Side-chain replacements in a nanobody against dynein light chain roadblock

The target, dynein light chain roadblock from Euplotidae: MNKIEETWNRINTHKGVEGIIIIDSMGSAIKTTMDQNKTIEYGSLVNQFCEKAILCIKSLHEEEEIVFIRIRSQNKNEIMIAPTEDYTLIVVQNPSEEAS

The starting nanobody (VHH): QVQLQESGGGLVQAGGSLRLSCTVSGRLSDDGLIGWFRQAAGKGREFVAAMHWLRSFTYHTDSVKGRFTISKDSAKNTMYLQMNSLKPEDTAVYYCAHTEYALGSRREERYSNWGQGTQVTVSS

Backbone model:
């Protein structure tokens, strides 16, 4: 079992998780719990956002790479993003809604 | 449209050094990266190193880290790959290529413009 499957299984058991998407570096979905429209929308927007985040970190700390990004919006909704060499993991969650 | 041409390949003995050049013509955007890949006989292309053209930050694959250095001369629109402590395992056709994306820039599928390649042969 590779690291993707181990991480997927661990996250998928957490309450508050509303969706998990794994995309490759080209933006194509490898695995998803969300419908096709949401998967495409999150994948495209997150890939574009990650390009700027990488530039930001490399410009400030050239020897570092992004580990993850956490975006929190109103009502405690969160998007967690872990961009790696081969894939990007996206978790859509609401930590305050642990029982759903 | 970006065009790339490699030069500097050749035959070298193990332990030796070689410097490859990648001359860029055409227009690079502010987001462009130029990368080096190599392909040994019977194998796929593998990532070696890349540099963000405008901002000069770099990536290297682990097997060449410390031995290969990527640099540029902006006045000549040329990127260099300085290869030191060469091993027979470094024998390959070396390609430079261009991408607009940092995410996944170690993957050949992200690169859209490729040079024709230059042969590097390291004898034992």

The site combined a helical stretch of the target, from Asn47 to Ser59, with nearby loop and strand residues around Ser25, Glu62, Glu65 and Glu85. The nanobody's CDR2 lay against the end of that helix, while CDR3 reached from the target's Glu51 across to the loops. Residues are numbered sequentially along each chain, without an antibody numbering scheme.

All structures and binding outcomes here were computed, and none was checked by experiment. Each trial modified the best design so far, called the incumbent.

1. L103R replaced a CDR3 leucine that packed against the target's Ile54 and hydrogen-bonded through its backbone to Glu51. Set against the incumbent, here the starting design, its predicted binding was inferior. No reliable bound pose emerged, perhaps because a long, charged side chain suited this hydrophobic spot poorly.

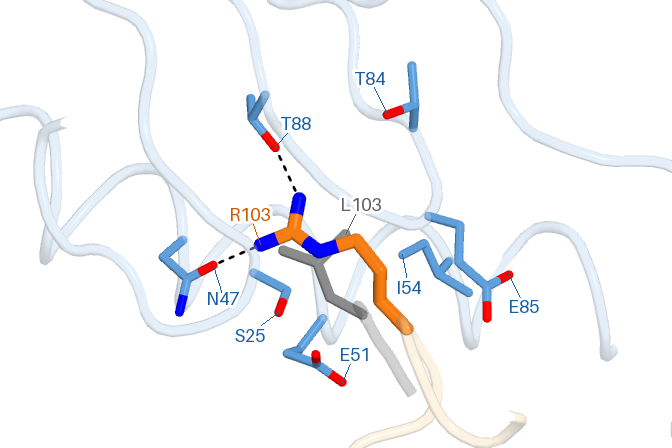
L103R near target Asn47, Glu51 and Ile54, with the old side chain gray, the new one orange and target residues blue. Each close-up shows one of several predicted models, with close polar atoms joined by dashes; the text goes by what most predictions agree on, which may be fewer bonds.

2. G104H replaced a CDR3 glycine that only grazed the target's Ser25 and Glu85. Binding was expected to increase greatly, and this became the incumbent. The histidine packed against the target's Ser25 and Tyr87 and hydrogen-bonded to Thr88 and the backbones of Thr84 and Glu85. Its ring apparently filled an empty polar recess. The binder's Leu103 also reached target Cys50, and its Glu109 engaged Ser25 and Met26, although its Arg110 left Met26.

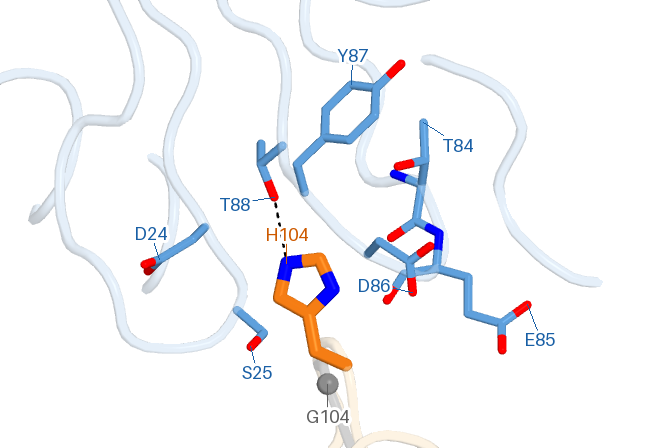
G104H among target Ser25, Thr84, Glu85, Tyr87 and Thr88.

3. S56A and L103I came together. In CDR2, Ser56 scarcely met the target's Glu62, while Leu103 rested on target Asn47, Cys50 and Ile54. The pair was predicted to perform worse than the incumbent. Ala56 remained peripheral, and Ile103 traded packing on Asn47 for Glu51. Branching closer to the backbone may have spoiled the fit, though neither replacement was tested alone.

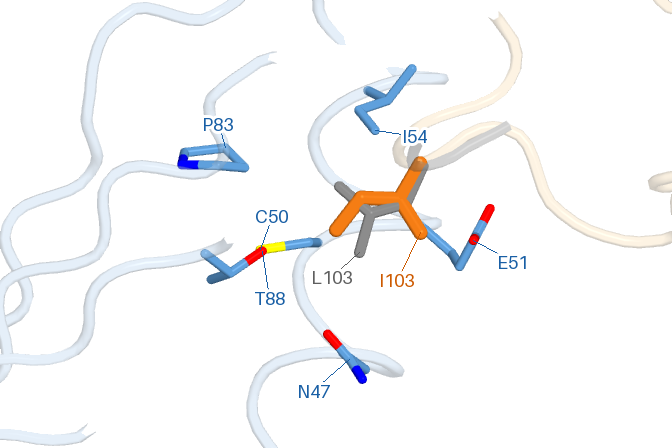
L103I beside target Asn47, Cys50, Glu51 and Ile54.

4. E109K reversed the charge of a CDR3 glutamate that hydrogen-bonded to the target's Ser25 and leaned on Met26. Its modelled binding was inferior to the incumbent's. Lysine kept the Met26 contact but lost the hydrogen bond, plausibly because it could not act as an acceptor.

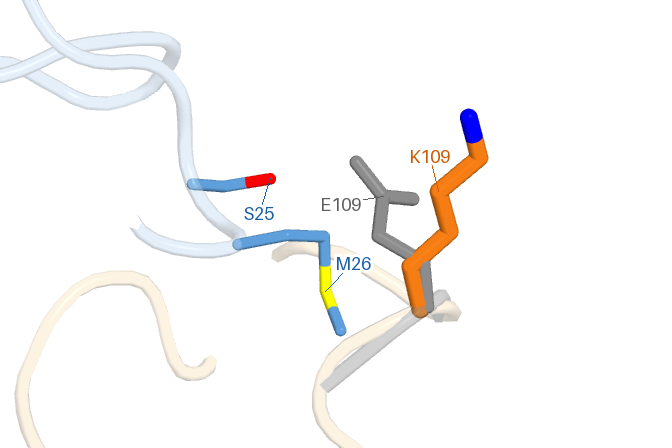
E109K next to target Ser25 and Met26.

5. H104R replaced the histidine that packed on the target's Ser25 and Tyr87 and bonded to Thr84, Glu85 and Thr88. Binding was expected to fall far below the incumbent's. Arginine retained most of these contacts but lost the bond to the Glu85 backbone, and the binder's Leu103 and Arg110 lost some packing. With gains elsewhere too, the contacts only partly explained so large a drop.

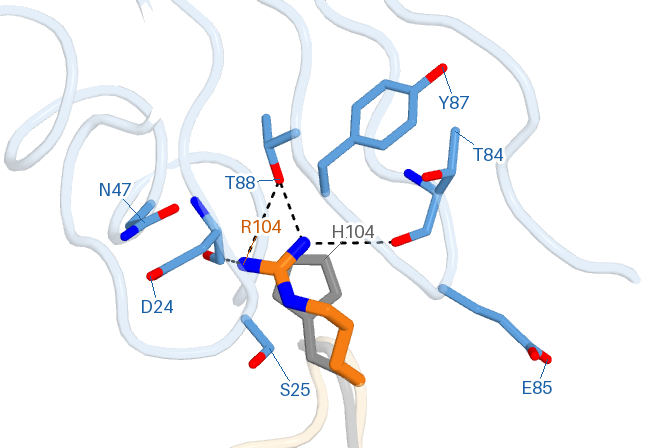
H104R among target Ser25, Thr84, Glu85, Tyr87 and Thr88.

6. A102K lengthened a CDR3 alanine that touched the target's Ile54 and made a backbone hydrogen bond to Glu51. It was predicted to perform on par with the incumbent and was not kept. Lysine added packing on the target's Glu51 and Leu55 and a salt bridge to Glu51. The cost of desolvating and ordering a flexible, charged chain may have cancelled those gains.

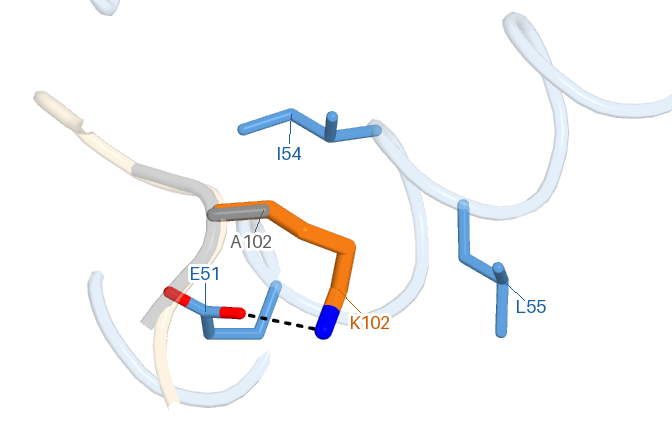
A102K against target Glu51, Ile54 and Leu55.

7. H52N and A102V changed a CDR2 histidine that brushed the target's Leu55 and the alanine contacting target Glu51 and Ile54. Predicted binding was superior, and both replacements entered the incumbent. Asn52 had no lasting target contact, while Val102 kept the backbone bond and packed on Glu51, Ile54 and Leu55. In CDR1, Asp31 gained a salt bridge to target Lys52 and contact with Leu55, and the binder's Leu103 settled against Glu51. Compact hydrophobic packing was a plausible contributor, but the credit could not be divided.

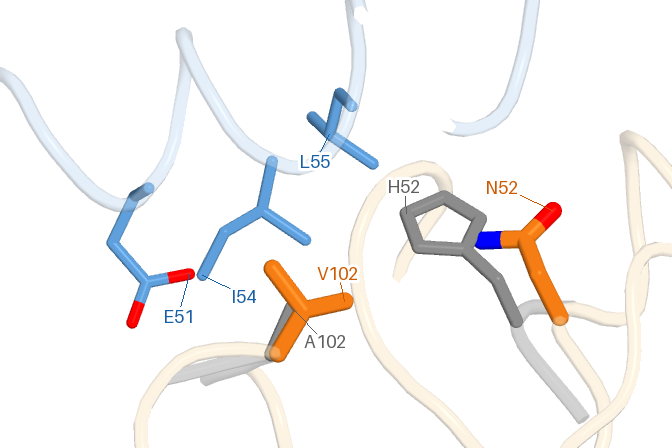
A102V and H52N with target Glu51, Ile54 and Leu55.

8. R110S shortened a CDR3 arginine that formed a salt bridge with the target's Glu51, packed on Ser25 and bonded to its backbone. The variant was predicted to perform far worse than the incumbent, and it yielded no dependable pose. Serine presumably lacked the reach and charge to link the target's helix and loop.

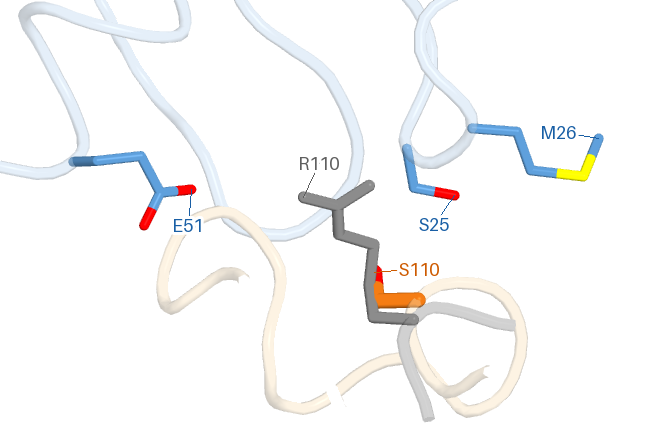
R110S near target Ser25, Met26 and Glu51.

9. Y59W and R110E changed a CDR2 tyrosine lying on the target's Lys58 and the arginine spanning target Ser25 and Glu51. Computed binding was far inferior to the incumbent's, with the placement of the binder left uncertain. Glutamate would probably repel Glu51, and losing the arginine had already proved costly, so little could be concluded about tryptophan.

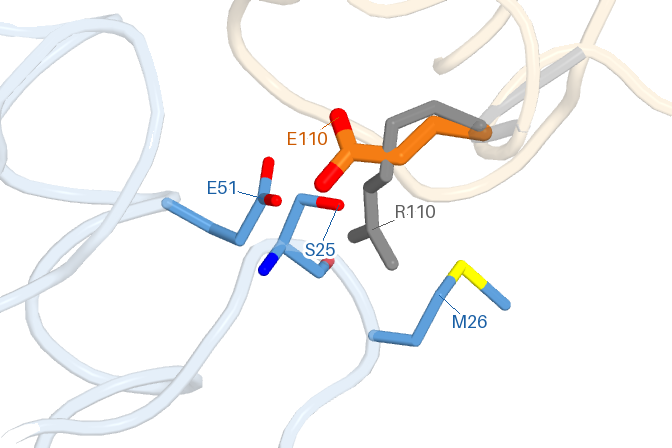
R110E, overlaid on the earlier design's pose, near target Ser25, Met26 and Glu51.

10. S56G and H104R replaced the serine at the fringe of the target's Glu62 and the histidine nestled among target Ser25, Tyr87 and Thr88. Binding was expected to decrease sharply. Gly56 stayed marginal. Arg104 still bonded to Thr88 but lost Tyr87 and the backbone bonds to Thr84 and Glu85, while the binder's Arg110 let go of Ser25. Given trial 5, the new arginine was the likelier cause.

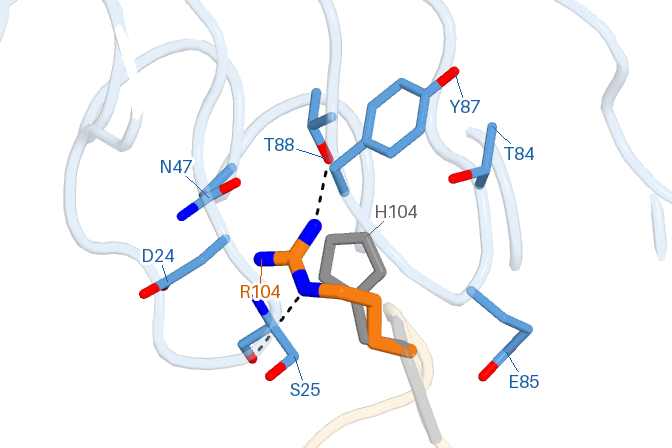
H104R with target Ser25, Thr84, Glu85, Tyr87 and Thr88.

11. Y101D and R106S altered CDR3 at a tyrosine resting on the target's Glu51 and an arginine that paired with target Glu65 and packed on Glu85. The variant was predicted to perform far worse than the incumbent, and no convincing complex formed in the model. Adding negative charge and removing positive charge both seemed unsuited to these acidic partners, though their shares were unknown.

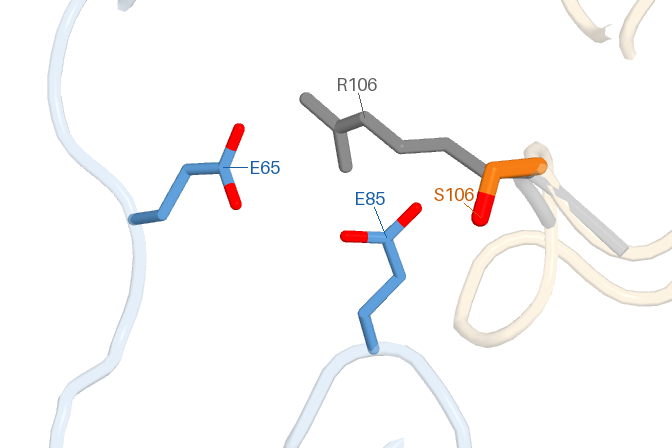
R106S, overlaid on the earlier design's pose, near target Glu65 and Glu85.

12. Y101I changed only the tyrosine lying on the target's Glu51. Its predicted binding was far inferior to the incumbent's. Isoleucine hardly reached Glu51, and the binder's Leu103 packing and Arg110 salt bridge to that residue also disappeared, despite new contacts elsewhere. The aromatic ring may have helped organize CDR3 around the glutamate.

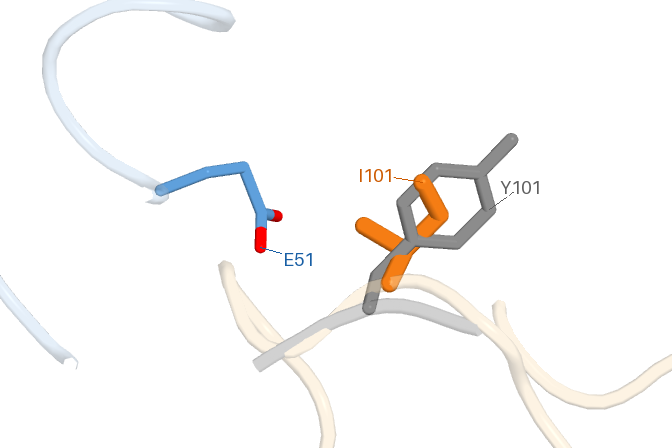
Y101I beside target Glu51.

13. D31M and L103N replaced the aspartate paired with the target's Lys52 and the leucine covering target Asn47, Cys50, Glu51 and Ile54. Binding was expected to drop steeply. Met31 packed on Glu51 and Leu55 but gave up the salt bridge. Asn103 kept its backbone bond, yet packed only on Ile54. Lost charge pairing, lost hydrophobic coverage or both could have been responsible.

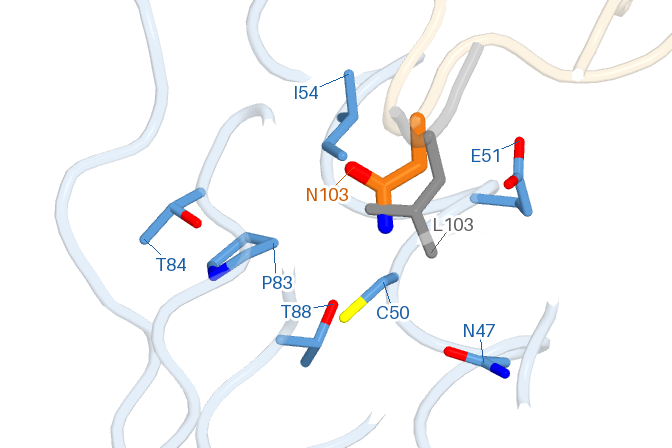
L103N near target Asn47, Cys50, Glu51 and Ile54.

14. Y59S removed the CDR2 ring that lay against the target's Lys58. The variant was predicted to perform worse than the incumbent. Serine made only glancing contact with Lys58, and a new hydrogen bond from the binder's Thr58 to target Glu62 did not compensate. The lysine's long carbon chain probably favored a broad packing surface.

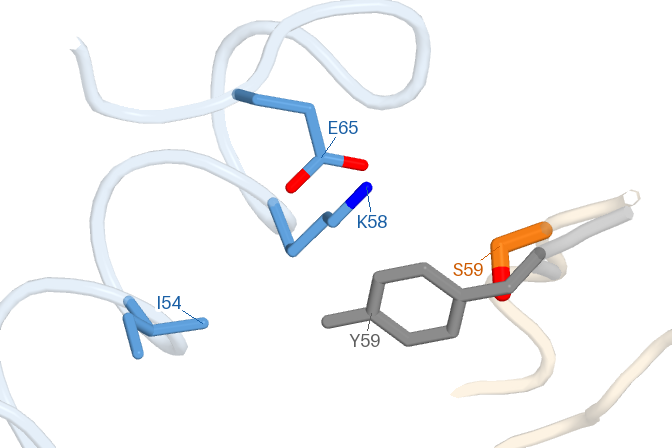
Y59S near target Ile54, Lys58 and Glu65.

15. H104R was tried alone on the current incumbent, where the histidine contacted the target's Ser25, Thr84, Glu85, Tyr87 and Thr88. Modelled binding was far inferior. Arginine kept the Thr88 bond but now bonded to the backbones of target Asp24 and Ser25 instead of Thr84 and Glu85, and it left Tyr87. Across its appearances, arginine seemed unable to reproduce the compact ring's fit, despite the acidic surroundings.

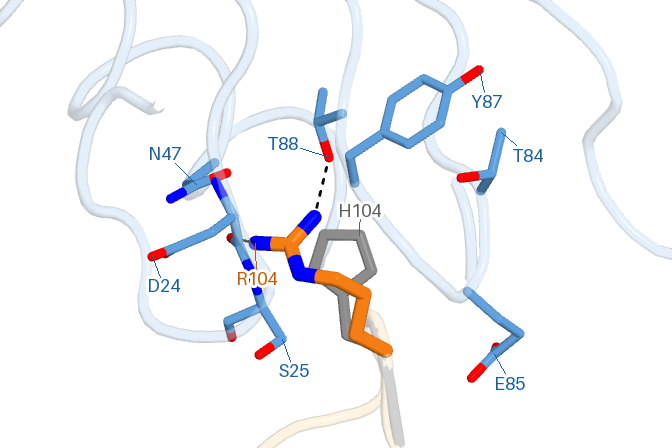
H104R among target Asp24, Ser25, Thr84, Glu85, Tyr87 and Thr88.

16. R106T replaced the arginine that formed a salt bridge with the target's Glu65 and leaned on Glu85. Binding was expected to decrease relative to the incumbent. Threonine packed on Glu85 and hydrogen-bonded to it, but no longer reached Glu65. A short neutral group apparently could not make up for the charge pair.

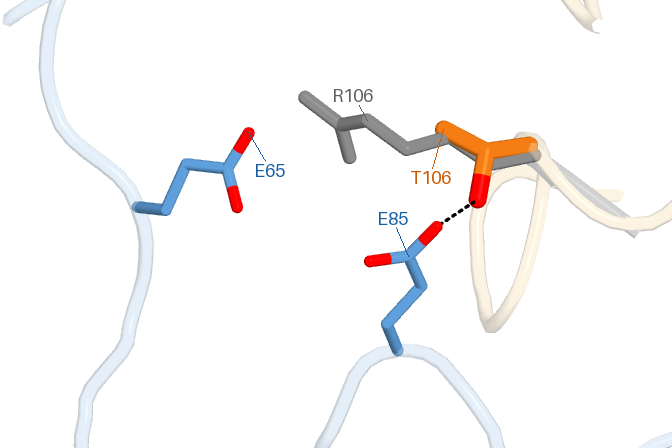
R106T with target Glu65 and Glu85.

17. F57L and R106H changed a CDR2 phenylalanine spread over the target's Leu55, Lys58 and Glu62, along with the arginine paired with target Glu65. The variant was predicted to perform far worse than the incumbent. Leu57 exchanged target Leu55 for Ser59, while His106 lost the salt bridge and only skimmed Glu85. Losing the arginine probably contributed, as in trial 16, but the leucine's effect was not isolated.

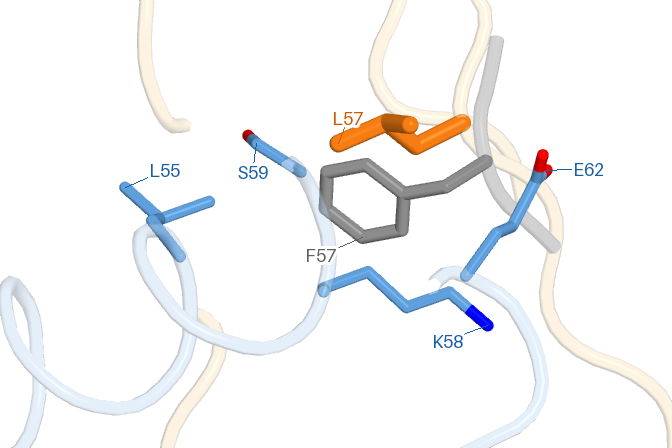
F57L against target Leu55, Lys58, Ser59 and Glu62.

18. T58P and R110K replaced a CDR2 threonine lightly touching the target's Lys58 and Glu62, and the arginine linking target Ser25 and Glu51. Predicted binding was far inferior to the incumbent's. Pro58 remained at the margin, and Lys110 held Ser25 but missed the Glu51 salt bridge. Spanning both may have required arginine's longer, forked side chain, although proline could also have strained CDR2.

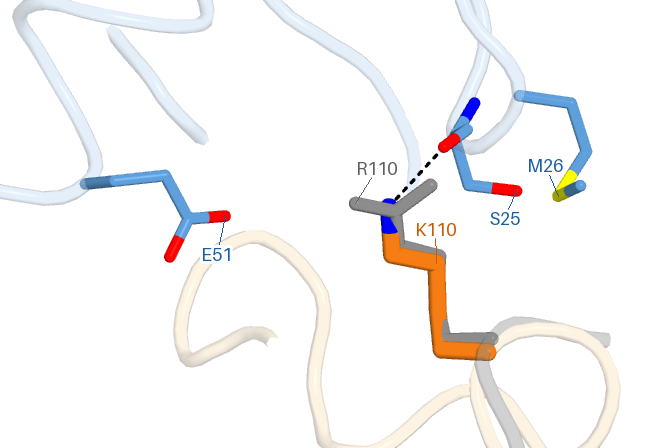
R110K near target Ser25, Met26 and Glu51.

19. Y59F removed the hydroxyl from the tyrosine resting on the target's Lys58. Binding was expected to stay level, and the incumbent was retained. Phenylalanine kept the Lys58 packing and also touched target Glu65. Alongside the serine result, this suggested that the ring mattered more than the hydroxyl.

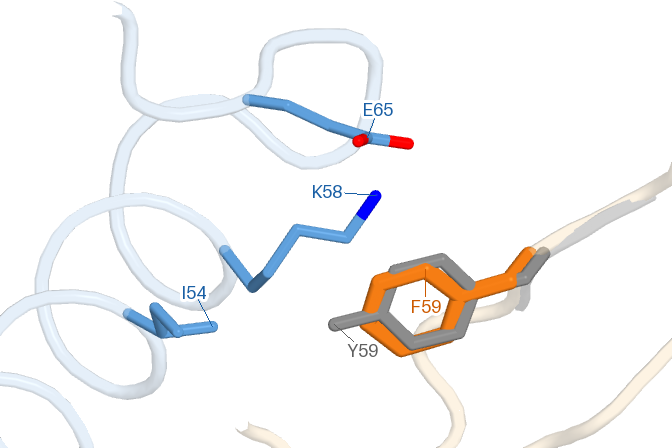
Y59F near target Ile54, Lys58 and Glu65.

The best design overall was that of trial 7, carrying H52N, A102V and G104H. It was predicted to bind far better than the start, with moderate confidence in the modelled interface.

Its sequence: QVQLQESGGGLVQAGGSLRLSCTVSGRLSDDGLIGWFRQAAGKGREFVAAMNWLRSFTYHTDSVKGRFTISKDSAKNTMYLQMNSLKPEDTAVYYCAHTEYVLHSRREERYSNWGQGTQVTVSS

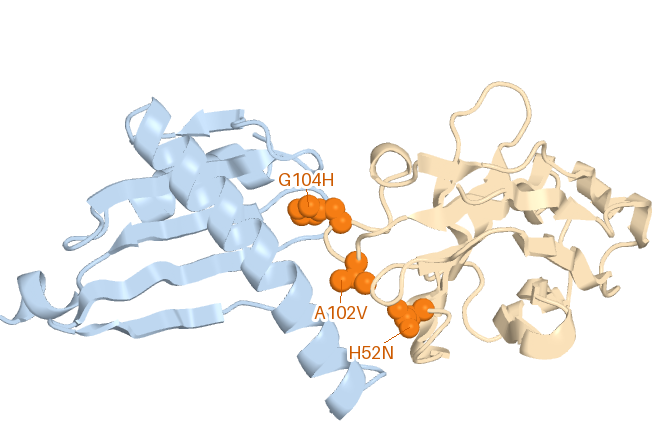
The final complex, with the target pale blue, the binder pale orange and side chains differing from the start as orange spheres.

For this target, the predictions favored an interface carried mainly by CDR3. Histidine at binder position 104 suited the polar recess bounded by target Ser25 and Thr84 through Thr88. Around target Glu51 and Ile54, they favored tyrosine at binder position 101, leucine at 103 and arginine at 110. Position 102 was more permissive, with valine favored in combination with Asn52.

Further out, the models preferred the binder's Arg106 facing target Glu65, its Glu109 facing Ser25, and an aromatic ring at its position 59 against Lys58. The binder's Asp31 and Phe57 also contacted the helix, but were never varied alone.

The changes to avoid, by these predictions, were arginine at binder position 103 or 104, lysine at 109, loss of the rings at 59 or 101, and loss of the arginines at 106 or 110. Although the site was acidic, added positive charge alone brought no predicted gain, so shape and reach appeared to matter as much as charge.